# A minibinder against a NadR/Ttd14 AAA domain

The target was a NadR/Ttd14 AAA domain-containing protein from Chloroflexota, and the sequence used may represent just one domain of it.

Target sequence: MLVVVVGPCGSGKSTLVARLQTAGYQARAVAQEHSRIPELWRHGGQPDALIYLDASPSTITYRRQNDFPRWLYDKQVRRLESARQHATLYLQTDDLAAAVVQQRVLEHLEQTTTSTTDEAGRADHVQRPGIRRDAALD

The site was a surface of helices and loops that mixed hydrophobic side chains with several positively charged ones. An 85-residue minibinder was set against it.

Starting binder: QEITADDIDRALRRVMADEEFRRKNPDSSRLREAQRGLRENVALFRKISPSPLEDILVFDVMMALVEFLGTPGESFEDFIRRKAQ

Predicted starting complex, target first:
């Protein structure tokens, strides 16, 4: 299961990715907010879960301890347009602690894993241990 | 591969050519200080923007300039050291 995290600067991408990796997921942040490539988020493989973490310009300013002007935020949002349209989960994080963000993402990933298992058929309810998640099991 | 001084210089040229950036940030002594400071502090900037992909680097350079210009009274050396933590 491949998890990709995107969002504007200061939205908490690095913190979430570190927590998901500690939980055993193949997760990475993609710097889509900086790229003119519209779908950089799917380069290197279609993610099974695309997590969009959002934050307002005022929240970003607070977290970064520097002014983050609206025109720069808007520039990032334009670069994130495809990722927002394809996100499997969108979270506005202004008022969410990192632990709450992690909990909601883990719940989403469990549902995604259950849907993948159902697609593979009901006779195979016993999922392989996580050893095979990052292997070429396609 | 690590970001080089030449990569920073190319990124700076692209930022200075960006119409939105130029309109919001007219030429000034602080902007010229920031450009020199980026060229002279490549190692510290690598801690902020490790990716050599040019589009990512250009945006990270733009962000660093915007953030520096928004912190009056701070020298570029103090700014970049603080950001590179």
């Amino acid at each position: 299961m491949l998890v990709v995290v995107v969002g504007p600067c200061g939205s908490g991408k690095s913190t979430l990715v570190a927590r998901l990796q500690t939980a055993g997921y193949q997760a990475r942040a993609v710097a889509q907010e900086h790229s003119r490539i519209p779908e950089l988020w799917r380069h290197g493989g279609q993610p099974d879960a695309l997590i969009y973490l959002d934050a307002s310009p005022s929240t970003i300013t607070y977290r970064r301890q520097n002014d983050f002007p609206r025109w720069l935020y808007d520039k990032q949002v334009r670069r994130l347009e495809s990722a927002r349209q394809h996100a499997t989960l969108y979270l506005q994080t202004d008022d969410l602690a990192a632990a709450v963000v992690q909990q909601r993402v883990l719940e989403h990933l469990e549902q995604t894993t259950t849907s993948t298992t159902d697609e593979a058929g009901r006779a195979d309810h016993v999922q392989r241990p996580g050893i095979r998640r990052d292997a070429a099991l396609d | 591969q690590e970001i080089t001084a030449d990569d920073i210089d190319r990124a700076l040229r692209r930022v200075m050519a960006d119409e939105e950036f130029r309109r919001k940030n007219p030429d000034s002594s602080r902007l010229r200080e920031a450009q020199r400071g980026l060229r002279e502090n490549v190692a510290l900037f690598r801690k902020i923007s490790p990716s050599p992909l040019e589009d990512i680097l250009v945006f990270d350079v733009m962000m660093a300039l915007v953030e520096f210009l928004g912190t009056p009274g701070e020298s570029f050396e103090d700014f970049i050291r603080r950001k590179a933590q």

On the target, the site included His34 and Arg36, a stretch from Arg64 to Pro69, and a helical face bearing Trp71, Leu72, Lys75, Gln76, Arg78 and Arg79. All structures and effects described here came from computation, not from experiment. Every change was made in the binder, and each variant was compared with the working design, meaning the best one found up to that point.

## Around the target's Trp71, Arg64 and Asn66

The first variant was E20D + F79E. Glu20, in binder helix 2, lay against the target's Trp71 and formed salt bridges with Lys75 and Arg78, while Phe79, in binder helix 6, only grazed the target's Asn66. Predicted affinity after the pair stood far below that of the working design, and no reliable bound structure emerged. The shorter aspartate may have fallen short of its partners, or a charge replacing phenylalanine may have disturbed the binder's fold. Neither change could be blamed alone.

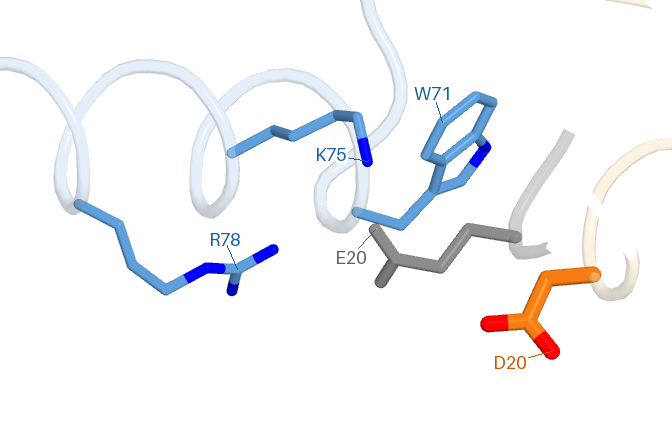
E20D laid onto the earlier design's pose near target Trp71, Lys75 and Arg78, with the old side chain gray, the new one orange and target residues blue. Throughout, dashed lines are the polar contacts of just the one model drawn; the text follows the consensus of the predictions, so the two can differ.

N25F altered a binder loop, where Asn25 made only glancing contact with the target's Trp71. The bottom line was poorer predicted binding. Phenylalanine also did no more than brush the indole, which suggested that its rigid ring could not settle against the tryptophan from this position.

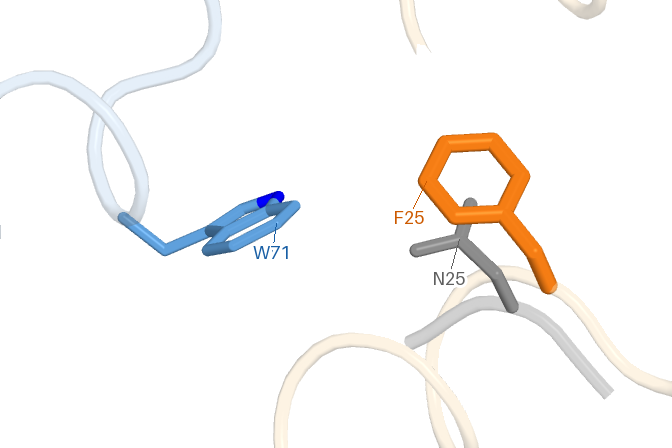
N25F beside the target's Trp71.

K83I removed a positive charge from binder helix 6, where Lys83 sat close to the target's similarly charged Arg64. Carrying it, the binder was predicted to be far weaker than the working design, and it could not be placed on the target with confidence. Relieving a repulsion would ordinarily help, so the starting contacts did not explain this. Possibly a long polar side chain suited this polar loop better than a branched hydrophobic one.

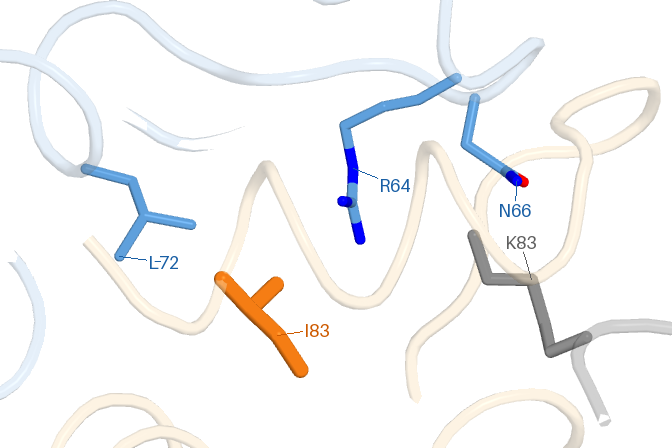
K83I laid onto the earlier design's pose, with target Arg64, Asn66 and Leu72.

## Beside the target's His34 and Trp71

D60Q changed Asp60, in binder helix 5, which was hydrogen bonded to the target's His34. Predicted affinity went up sharply, and this variant became the working design. Gln60 lost the hydrogen bond and only skimmed the target's His34 and Ala136, so its contacts did not account for the gain. One possibility was that a neutral amide cost less than a carboxylate to shield from water. Glutamine also tends to favor helices more than aspartate does.

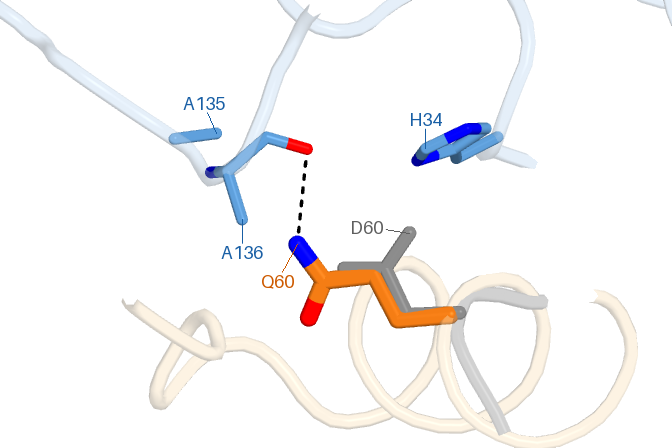
D60Q with the target's His34, Ala135 and Ala136.

N25M returned to the binder loop in which Asn25 just reached the target's Trp71. Modelled affinity after this change stood above that of the working design, and it was carried forward alongside D60Q. Met25 packed against the indole, while the binder's Phe21 eased away from it. Since phenylalanine had failed to make this contact, methionine's flexibility probably mattered as well as its hydrophobicity.

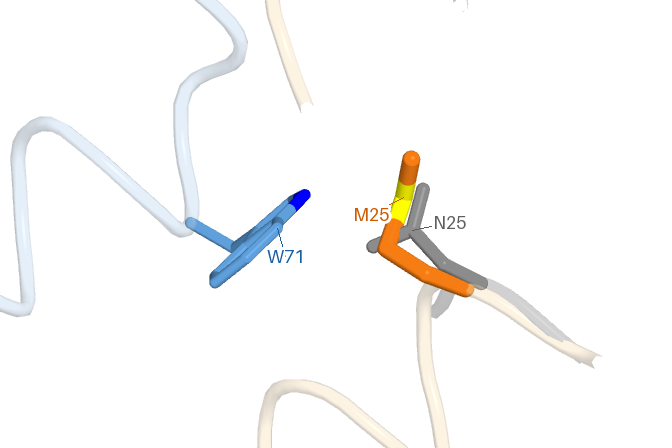
N25M next to the target's Trp71.

## The hydrophobic face of binder helix 5

V66F enlarged the binder's Val66, which nestled against the target's Pro69, Trp71 and Leu72. The bottom line was much poorer predicted binding, with no dependable model of the complex. Valine was already in contact with these neighbors, so a phenyl ring probably had no room and would have held the helix away from the surface.

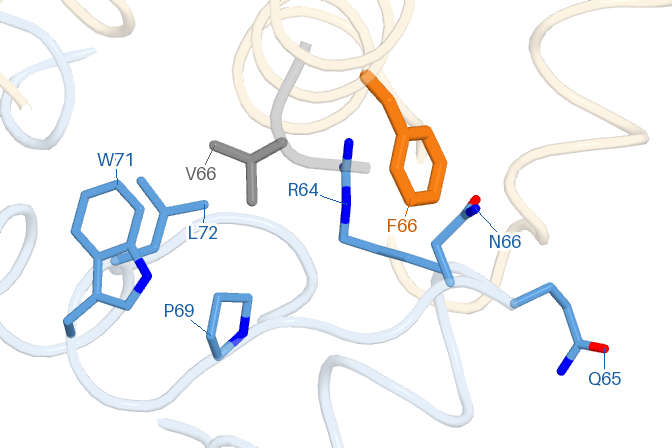
V66F laid onto the earlier design's pose, with target residues including Pro69, Trp71 and Leu72.

F59Y added a hydroxyl to the binder's Phe59, whose ring lay among the target's His34, Leu72, Lys75, Gln76 and Arg79. Carrying this change, the binder was expected to be much weaker than the working design. Tyr59 kept its contacts with His34, Lys75 and Arg79 but lost Leu72 and Gln76. The hydroxyl gained no hydrogen bond to the target, and accommodating it may have shifted the ring out of its seat.

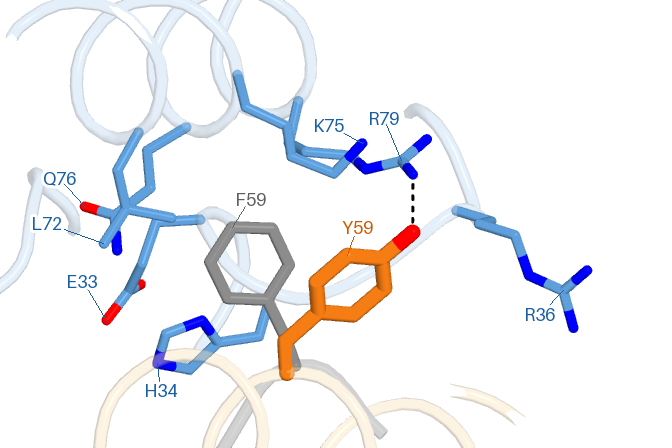
F59Y among target residues including His34, Leu72, Lys75, Gln76 and Arg79.

F59L put a smaller, nonaromatic side chain in place of the same Phe59, which bridged the target's His34 and the helix running from Leu72 to Arg79. Predicted affinity went down steeply. Leu59 packed against His34 alone, apparently too short to span the gap. Together with the tyrosine variant, this suggested a site that closely matched the size and shape of phenylalanine.

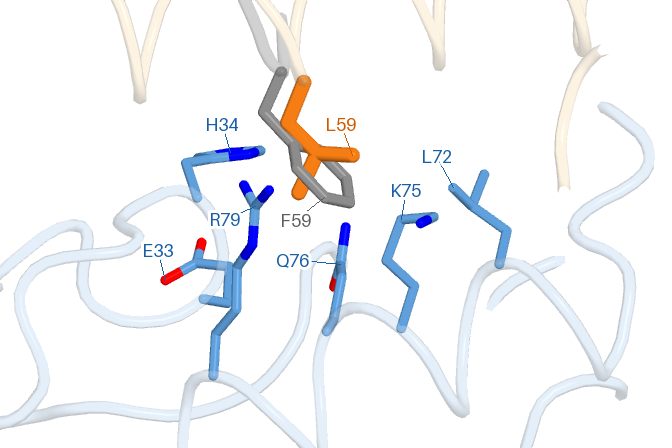
F59L with target residues including His34, Leu72, Lys75, Gln76 and Arg79.

## Binder helix 2 and the loop before it

F21K replaced Phe21, in binder helix 2, which by then only brushed the target's Trp71. Computed affinity after the change stood far below that of the working design, and the binding mode became uncertain. So light a contact could hardly explain the loss. The ring may have supported the binder's own packing, or lysine may have been unwelcome near a positively charged target face.

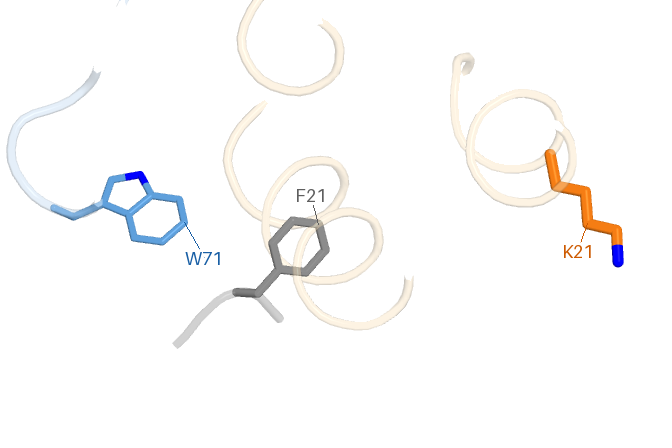
F21K laid onto the earlier design's pose beside the target's Trp71.

E20M changed the binder's Glu20, which still rested on the target's Trp71 and paired with Lys75 and Arg78. The bottom line was poorer modelled binding. Met20 preserved the packing on the tryptophan but could form neither salt bridge, so the missing negative charge was the likely cause.

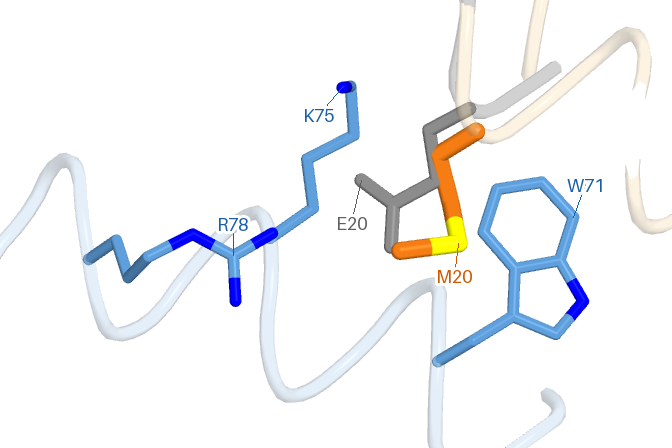
E20M with the target's Trp71, Lys75 and Arg78.

D18E lengthened Asp18, a binder loop residue that formed a salt bridge with the target's Lys75. Carrying it, the binder was predicted to be about as strong as the working design, which therefore kept its aspartate. Glu18 made the same salt bridge. A loop and a flexible lysine could presumably absorb the extra methylene.

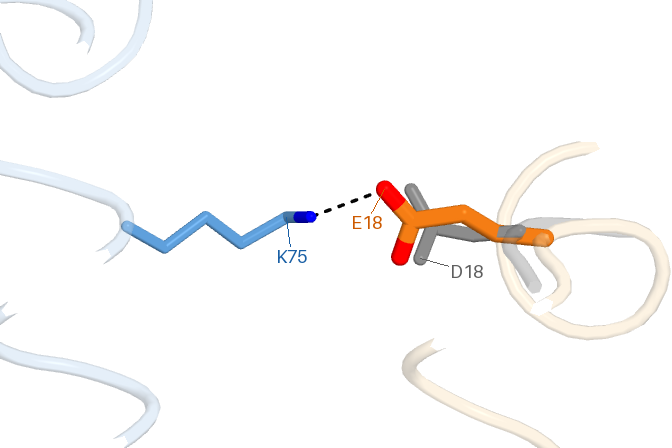
D18E beside the target's Lys75.

## Along binder helix 5 and the loop after it

M63W + T71Y introduced two aromatic residues. In the working design, Met63 of helix 5 touched the target's Cys9 and His34, and the binder's loop residue Thr71 grazed the target's Asn66. Predicted affinity went down. Trp63 packed against the target's Cys9, Arg64, Asn66, Asp67, Phe68 and Leu72 and hydrogen bonded to the Asp67 backbone, whereas Tyr71 found no lasting partner on the target.

The rest of the interface rearranged. The binder's Phe59 picked up the target's Phe68 but lost Lys75 and Arg79. Phe21 replaced Met25 against the target's Trp71, and the binder's Glu20 gained packing on Lys75. The bulky indole may have bought its own contacts at the expense of better ones, although its effect could not be separated from that of T71Y.

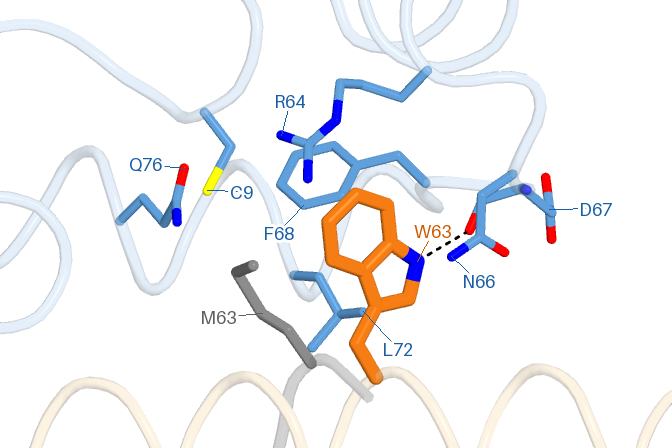
M63W with target residues including Cys9, Arg64, Asn66, Asp67, Phe68 and Leu72.

I56M changed Ile56, in binder helix 5, which sat against the target's Ala31 and His34. Predicted affinity after this change stood far below that of the working design. Met56 held on to His34 but lost Ala31. The branched isoleucine probably filled a space close to the helix that a linear side chain left open.

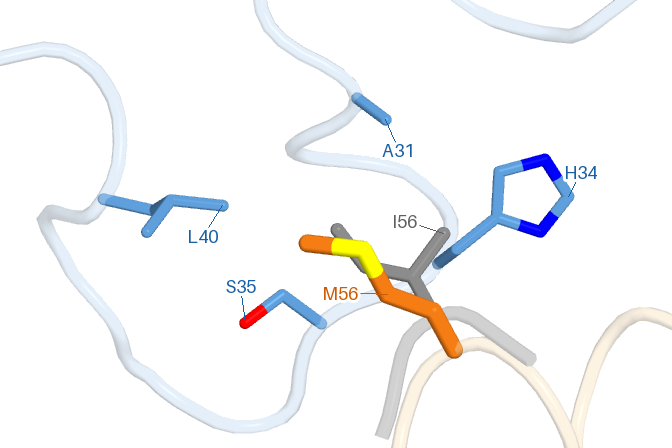
I56M with the target's Ala31, His34, Ser35 and Leu40.

M63L + T71S again replaced the binder's Met63, which touched the target's Cys9 and His34, and its Thr71, which skimmed the target's Asn66. The bottom line was improved predicted binding, and both changes joined the working design. Leu63 packed against the target's Phe68, and Ser71 remained in light contact with Asn66.

New hydrogen bonds appeared elsewhere: from the binder's Asp55 to the target's Ser35, from the binder's Glu67 backbone to the target's Asn66, and from the binder's Arg82 to the target's Gln65 backbone. The more compact side chains may have let the binder settle closer, but neither change was tested alone.

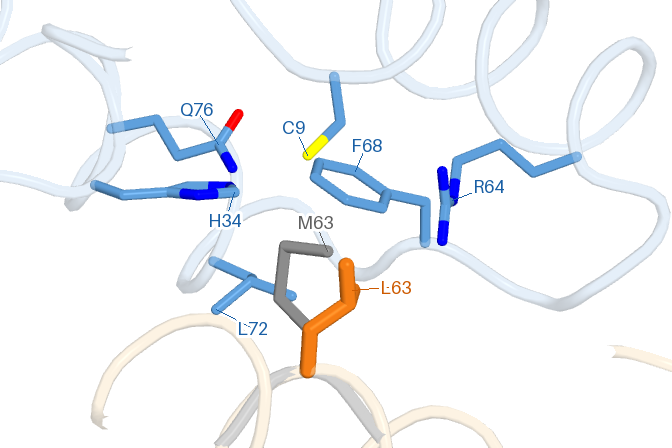
M63L with target residues including Cys9, His34 and Phe68.

F59Y was then made in this updated design, where the binder's Phe59 still lay among the target's His34, Leu72, Lys75, Gln76 and Arg79. Carrying it, the binder was predicted to be far weaker than the working design. Tyrosine again lost Leu72 and Gln76, and the hydrogen bond from the binder's Asp55 to the target's Ser35 also disappeared. The repeated pattern suggested that the hydroxyl itself fitted poorly.

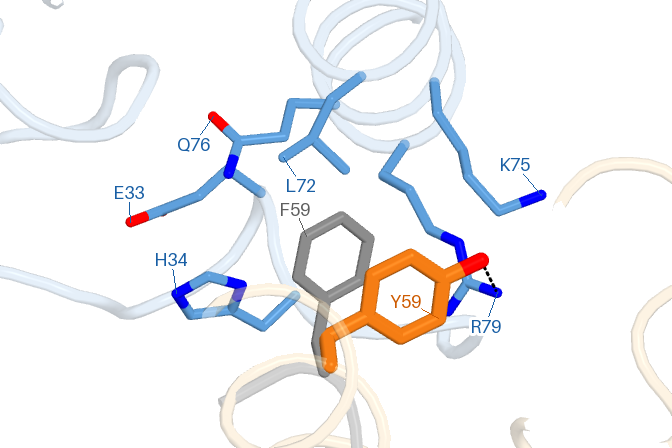
F59Y with the target's Glu33, His34, Leu72, Lys75, Gln76 and Arg79.

## The target's Trp71 and its charged neighbors

E20W placed a large aromatic residue at the binder's Glu20, which packed on the target's Trp71 and formed salt bridges with Lys75 and Arg78. Predicted affinity went down. Trp20 lay against Trp71 and Lys75 but made no salt bridges. The binder's Asp18 also lost its bridge to Lys75. Along binder helix 5, Leu63 left the target's Phe68, and Val66 left Leu72 as Met62 moved onto it. As with methionine, hydrophobic contact apparently could not make up for the lost charge pairing.

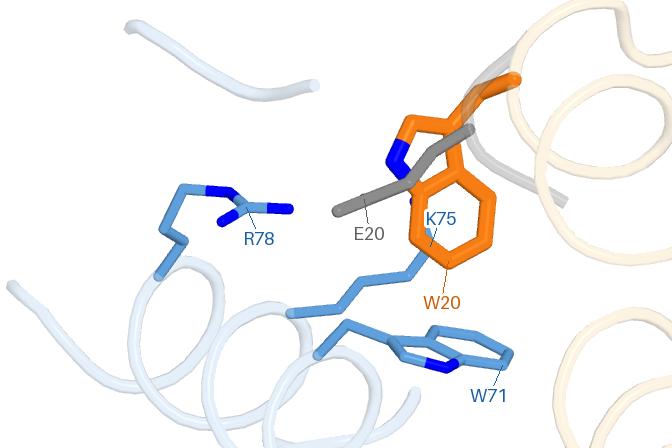
E20W with the target's Trp71, Lys75 and Arg78.

## The interface as a whole

The best design overall carried N25M + D60Q + M63L + T71S. Its predicted binding was far better than that of the starting binder, and its interface was modelled with confidence.

Final binder: QEITADDIDRALRRVMADEEFRRKMPDSSRLREAQRGLRENVALFRKISPSPLEDILVFQVMLALVEFLGSPGESFEDFIRRKAQ

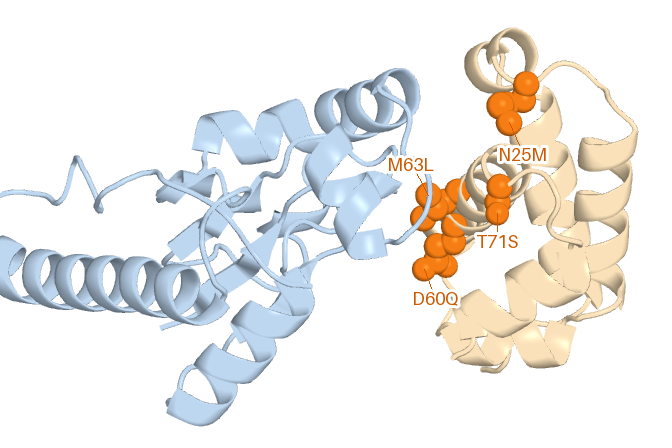
The whole final complex, with the target pale blue, the binder pale orange and the side chains that differ from the start as orange spheres.

The predictions favored a closely fitted hydrophobic face on binder helix 5: branched Ile56 against the target's Ala31 and His34, Phe59 reaching from His34 to Leu72 and its helix, and small Val66 against Pro69, Trp71 and Leu72. Leucine at binder position 63 was favored in combination with serine at 71. Position 60 did better with neutral glutamine than with aspartate, and position 25 with a flexible methionine that could reach the target's Trp71.

Around that core, the predictions favored acidic residues facing the target's positive charges: glutamate at binder position 20 for Lys75 and Arg78, and either aspartate or glutamate at 18 for Lys75. The binder's Asp55 and Glu67 paired with the target's Arg36 and Arg64, though neither was varied. Phe21 and Lys83 appeared worth keeping, for reasons their contacts left unclear.

The changes the predictions disfavored were aromatic rings at binder positions 25 and 66 or at 63 and 71 together, tyrosine or leucine at 59, methionine at 56, and hydrophobic replacements for Glu20.